The target is the bacterial protein BkdR, transcriptional regulator of the isoleucine and valine catabolism operon.

Target sequence: MHLLEEQGVIDGYVALLNPAAVDLRFTAFVRITLERQDKATVEHFAKEMEKAPEVLECHLMAGSYDYLLRVTVRDLDDYQRFQMETLTKIKGIRNVETEIPLKRIKQTTRLPI

Starting minibinder sequence: SASRGRLRLEAAAPGLGGYNQTMVFYAEEDEVVDLLEELFASYAKYRKNPEYRRYFLNILDAVEKALPEEFREDFARIRRKYEQ

All structures and effects on binding here are computed from a model's assessment of the interface, not measured.

The first mutant carries E38Q in the binder's first helix, where the glutamate only grazes target L76. The replacement is predicted to be neutral, and the starting design remains the parent sequence. Glutamine stays just as marginal to L76, which suggests that the negative charge matters little at this edge of the interface.

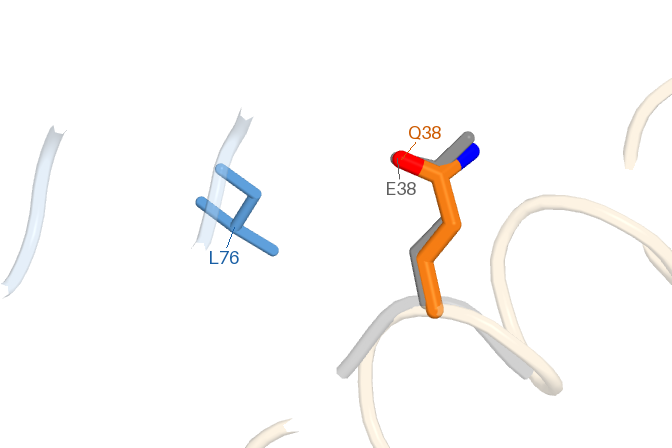
E38Q beside target L76, with the old side chain in gray, the new one in orange and the target in blue. The close-ups each come from a single predicted structure, whose polar contacts are dashed; some don't hold up in repeat predictions, and the text doesn't count them.

E28Y changes a residue in the binder's second strand that rests against target L102. Computed binding goes up, and this mutant becomes the parent sequence. The tyrosine also lies against L102, and nearby binder Y26 gains a hydrogen bond to target E99. An aromatic ring is probably a better partner for leucine than a charged carboxylate is.

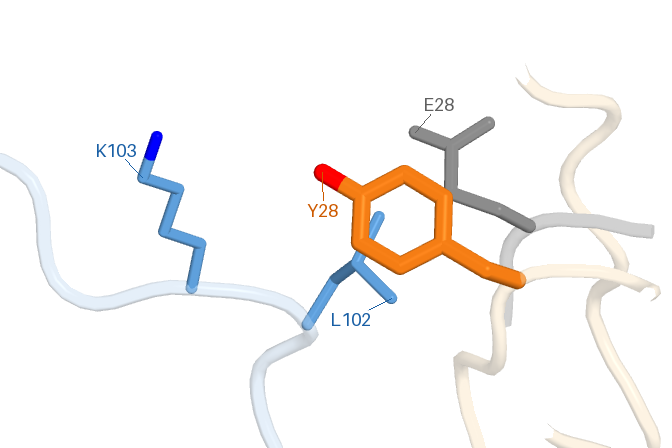
E28Y with target L102 and K103.

In the same strand, F25L replaces a phenylalanine that contacts target L76 and I100. This is predicted to diminish binding, so F25 stays. Leucine reaches I100 but not L76, and other contacts fall away: binder Y19 with target L87, binder M23 with target T98, and the packing of binder Y26 against target E99. The larger ring seems to bridge the target's helix and strand, helping to seat the binder's own strand.

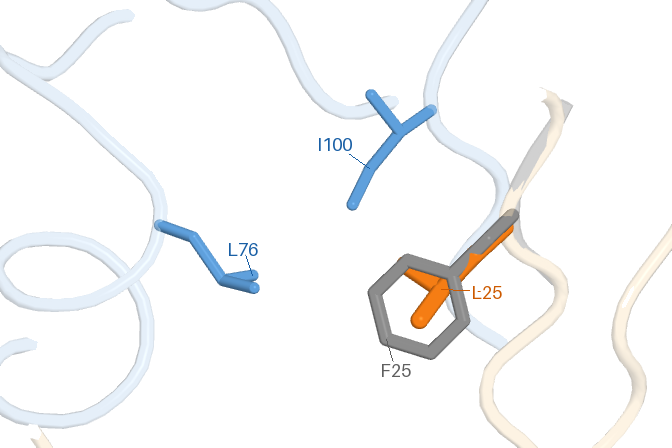
F25L with target L76 and I100.

Binder M23, which sits against target Y79 and T98, is changed in the mutant M23L. The replacement is predicted to be deleterious and is dropped. Leucine keeps T98 but loses Y79, while binder N20 loses its hydrogen bond to target N95 and binder F56 parts from target M84. Both side chains are hydrophobic, so methionine's advantage probably lies in its reach and flexibility.

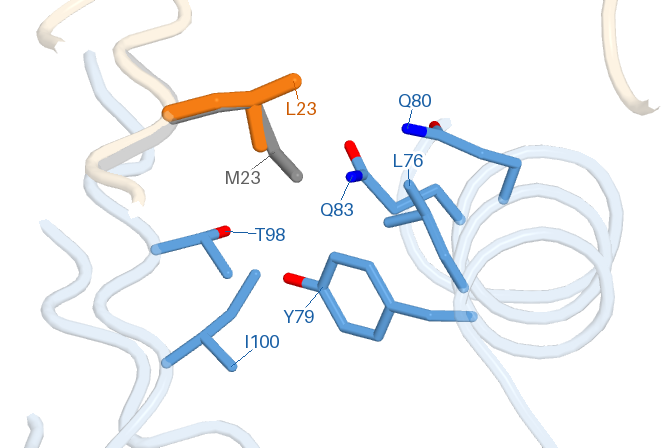
M23L among target L76, Y79, Q80, Q83, T98 and I100.

F56W enlarges a ring in the binder's second helix that lies against target Q80 and M84. Computed binding goes down sharply, and the parent sequence keeps F56. The model cannot place this mutant on the target reliably, so its contacts cannot be read. The bulkier indole may not fit the space that phenylalanine fills.

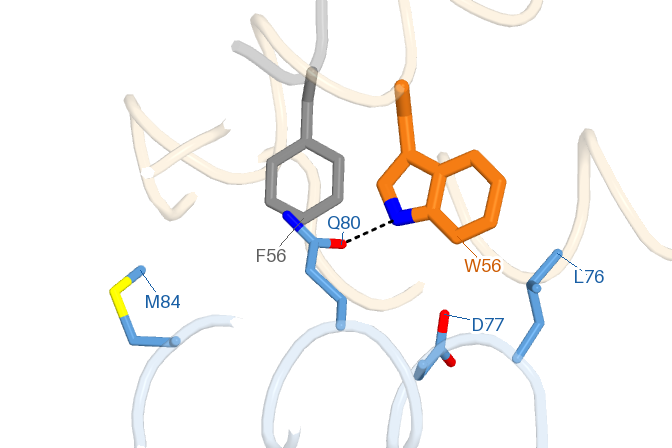
F56W with target L76, D77, Q80 and M84.

Back in the binder's second strand, Y26H replaces a tyrosine that hydrogen-bonds to target E99 and leans on both E99 and L102. The replacement is predicted to boost binding and joins E28Y in the parent sequence. Histidine preserves those interactions and adds contact with target P101 and a backbone hydrogen bond to target I100, although binder Y55 loses its hydrogen bond to target Q80. The smaller ring may let the backbones approach each other and extend the pairing between binder and target strands.

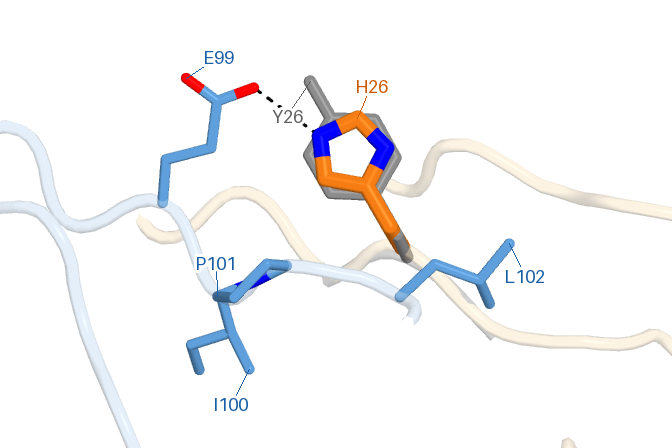
Y26H with target E99, I100, P101 and L102.

The mutant Y46W alters a tyrosine in the binder's first helix that contacts target M84. It is predicted to destabilize the complex severely and is discarded. No dependable bound arrangement emerges, leaving the cause uncertain. As at binder position 56, there may be too little room for tryptophan against the target helix.

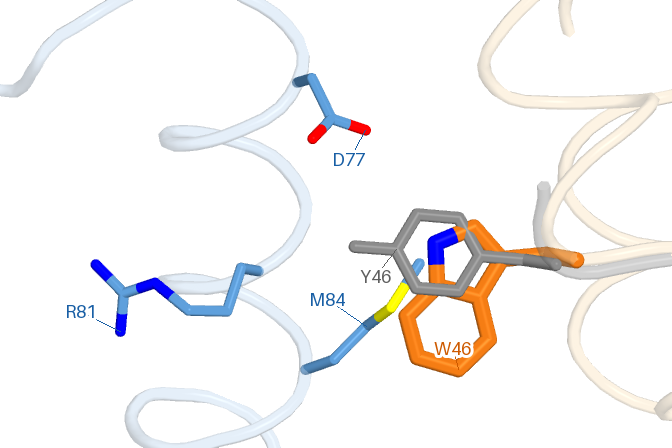
Y46W, overlaid on the parent sequence's pose, with target D77, R81 and M84.

L35W, also in the binder's first helix, replaces a leucine that only brushes target L76. Computed binding falls steeply, so L35 is retained. The tryptophan finds no consistent contact with the target; binder H26 loses target P101, while binder Y55 regains its hydrogen bond to target Q80. These small shifts do not explain so large an effect, though the extra bulk might disturb the binder's own packing.

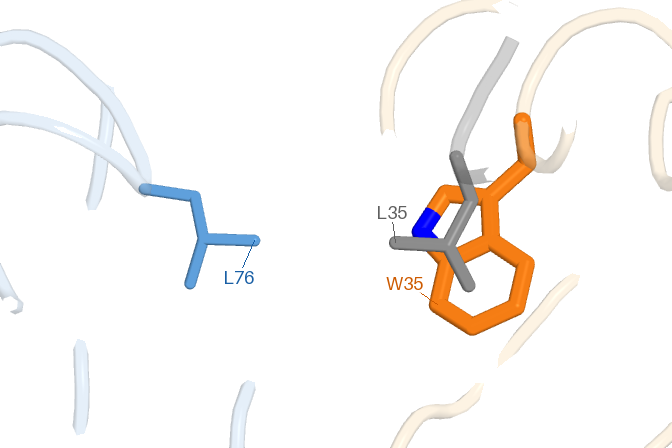
L35W near target L76.

Q21S shortens a side chain in the binder's second strand that hydrogen-bonds to target Q83 and touches target V96. The mutant is predicted to diminish binding and is not carried forward. Serine makes only glancing contact with either residue, and new contacts of binder V24 with target E97 and binder Y46 with target D77 do not compensate. Polarity alone appears insufficient without the length to reach Q83.

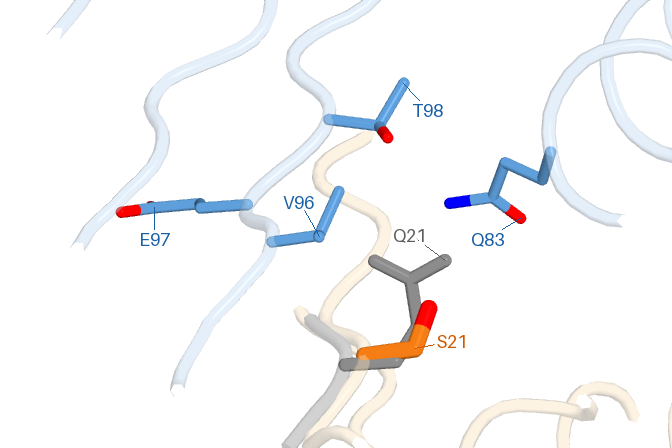
Q21S with target Q83, V96, E97 and T98.

Earlier in that strand, Y19N replaces a tyrosine nestled among target L87, T88, I93, R94 and V96. This is predicted to be strongly deleterious, and the parent sequence is unchanged. Asparagine retains only I93 and R94. A small polar amide probably cannot cover this largely hydrophobic patch as the ring does.

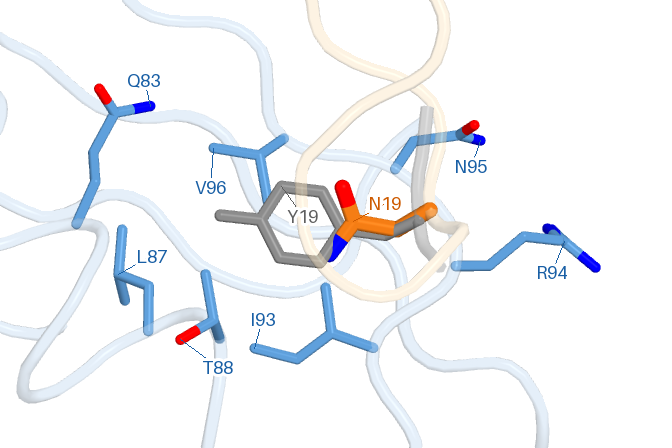
Y19N among target Q83, L87, T88, I93, R94, N95 and V96.

Y28E restores the starting glutamate where binder Y28 meets target L102, this time with H26 present in the binder. Computed binding goes down by a wide margin, and Y28 stays. Glutamate still touches L102, but binder H26 loses its contact with target P101. Exchanges in both directions thus favor tyrosine, which likely covers the leucine better and may also steady this end of the strand.

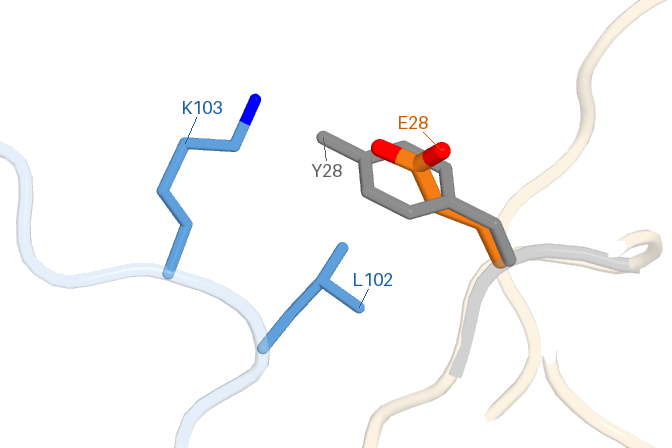
Y28E with target L102 and K103.

In the binder's second helix, Y55K replaces a tyrosine that hydrogen-bonds to target Q83. The replacement is predicted to destabilize the complex greatly and is set aside. The mutant's placement is too uncertain to assign contacts. Lysine can also donate hydrogen bonds, so the loss of the rigid ring or the added positive charge may be responsible.

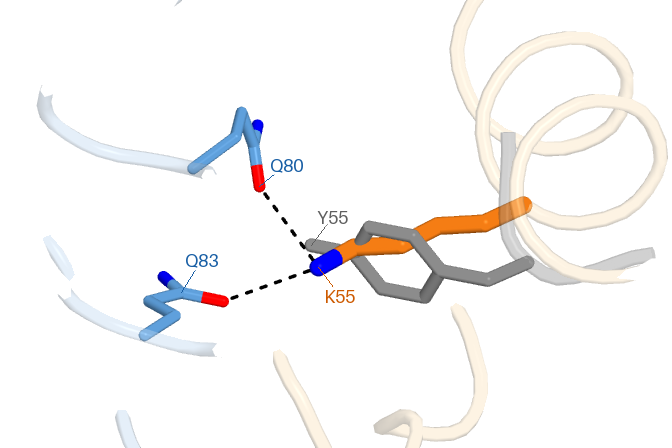
Y55K with target Q80 and Q83.

Y52H puts a smaller ring at a position in the same helix that rests on target M84. It is predicted to diminish binding markedly, so the parent sequence keeps Y52. Histidine still meets M84, and the contacts do not account for the drop. Its smaller, more polar surface may be a poorer match for methionine.

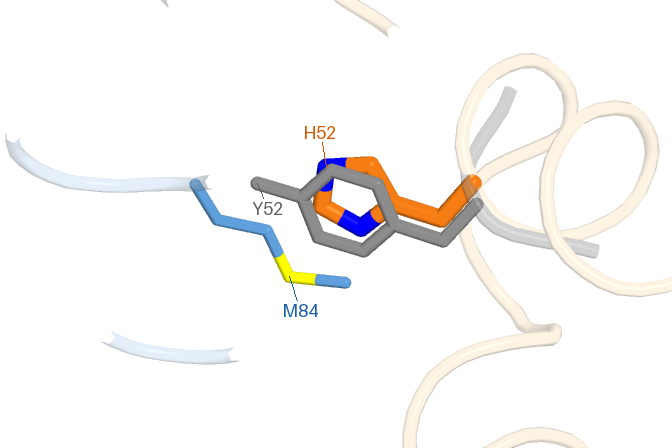
Y52H beside target M84.

The mutant A27L enlarges an alanine in the binder's second strand that scarcely reaches target L102. Computed binding goes up substantially, and the replacement enters the parent sequence alongside Y26H and E28Y. Leucine itself still only skims L102, and the gains appear elsewhere: binder H26 now packs against target I100, and binder Y19 and Y55 hydrogen-bond to target Q83 and Q80, respectively. The effect is probably indirect, perhaps through better packing within the binder or leucine's greater preference for strands.

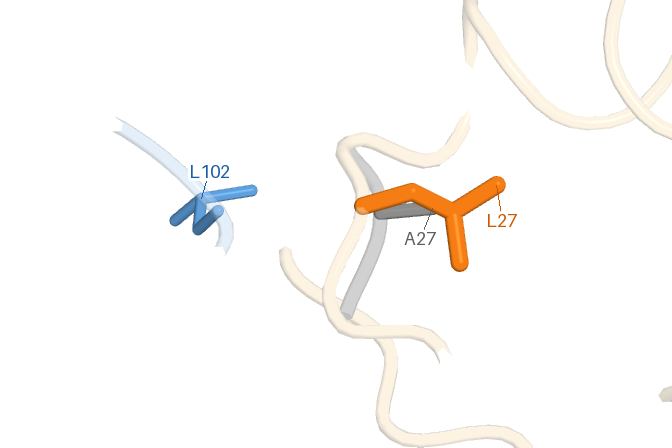
A27L near target L102.

T22S removes a methyl group from a binder residue whose backbone hydrogen-bonds to target V96 and T98. The replacement is predicted to be deleterious, and T22 is kept. Serine makes the same backbone bonds, so the contacts offer no explanation. Threonine's branched side chain favors an extended backbone and may hold the strand in shape for pairing.

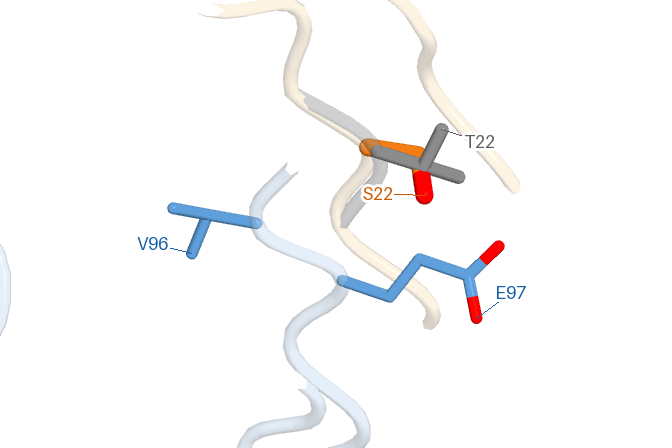
T22S with target V96 and E97.

L16A trims a leucine in a binder loop that lies against target M84. Computed binding goes down, leaving the parent sequence as it is. Alanine still contacts M84, but the surroundings rearrange: binder Y46 loses M84, and binder Y55 picks it up while giving up its hydrogen bond to target Q80. Added contacts of binder Y19 with target T88 and binder V24 with target E97 do not make up the difference. Leucine's bulk may help organize the rings around M84.

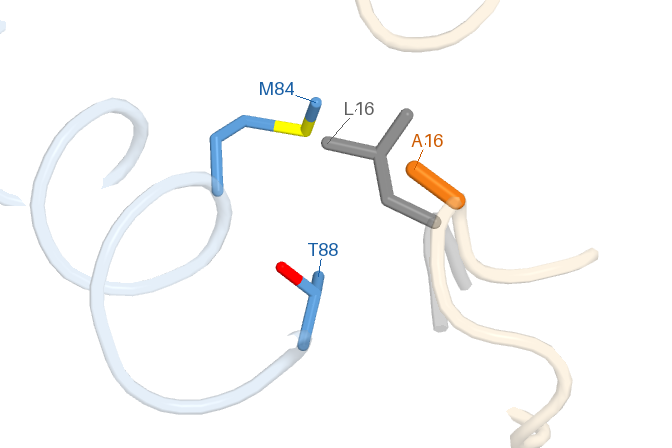
L16A with target M84 and T88.

The best design overall combines Y26H, A27L and E28Y. Its interface is modelled with confidence, and its predicted binding is far better than that of the starting design.

Final sequence: SASRGRLRLEAAAPGLGGYNQTMVFHLYEDEVVDLLEELFASYAKYRKNPEYRRYFLNILDAVEKALPEEFREDFARIRRKYEQ

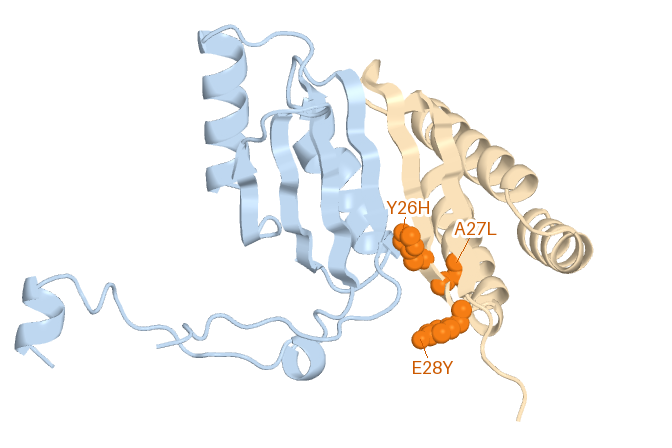
The final complex, with the target in pale blue, the binder in pale orange and the side chains changed by Y26H, A27L and E28Y as orange spheres.

The predictions favor a binder that pairs a strand with target R94 through I100, using the backbones of binder N20, T22, V24 and H26. Along that strand, they prefer a large ring at position 19 for the patch around target L87, I93 and V96, a polar side chain at 21 long enough to reach target Q83, and threonine over serine at 22. Methionine at 23 and phenylalanine at 25 reach target Y79 and L76, respectively, where leucine falls short. Near target P101 and L102, the favored binder residues are a compact histidine at 26, a leucine at 27 that seems to act indirectly, and tyrosine rather than glutamate at 28.

Against the target helix bearing Q80, Q83 and M84, the predictions favor keeping the hydrophobic and aromatic cluster of binder L16, Y46, Y52, Y55 and F56, where every replacement tried lowers computed binding. They argue against tryptophan at binder positions 35, 46 and 56, against smaller side chains at 16, 19, 21 and 52, and against lysine at 55. Peripheral binder position 38 is predicted to accept glutamate and glutamine about equally.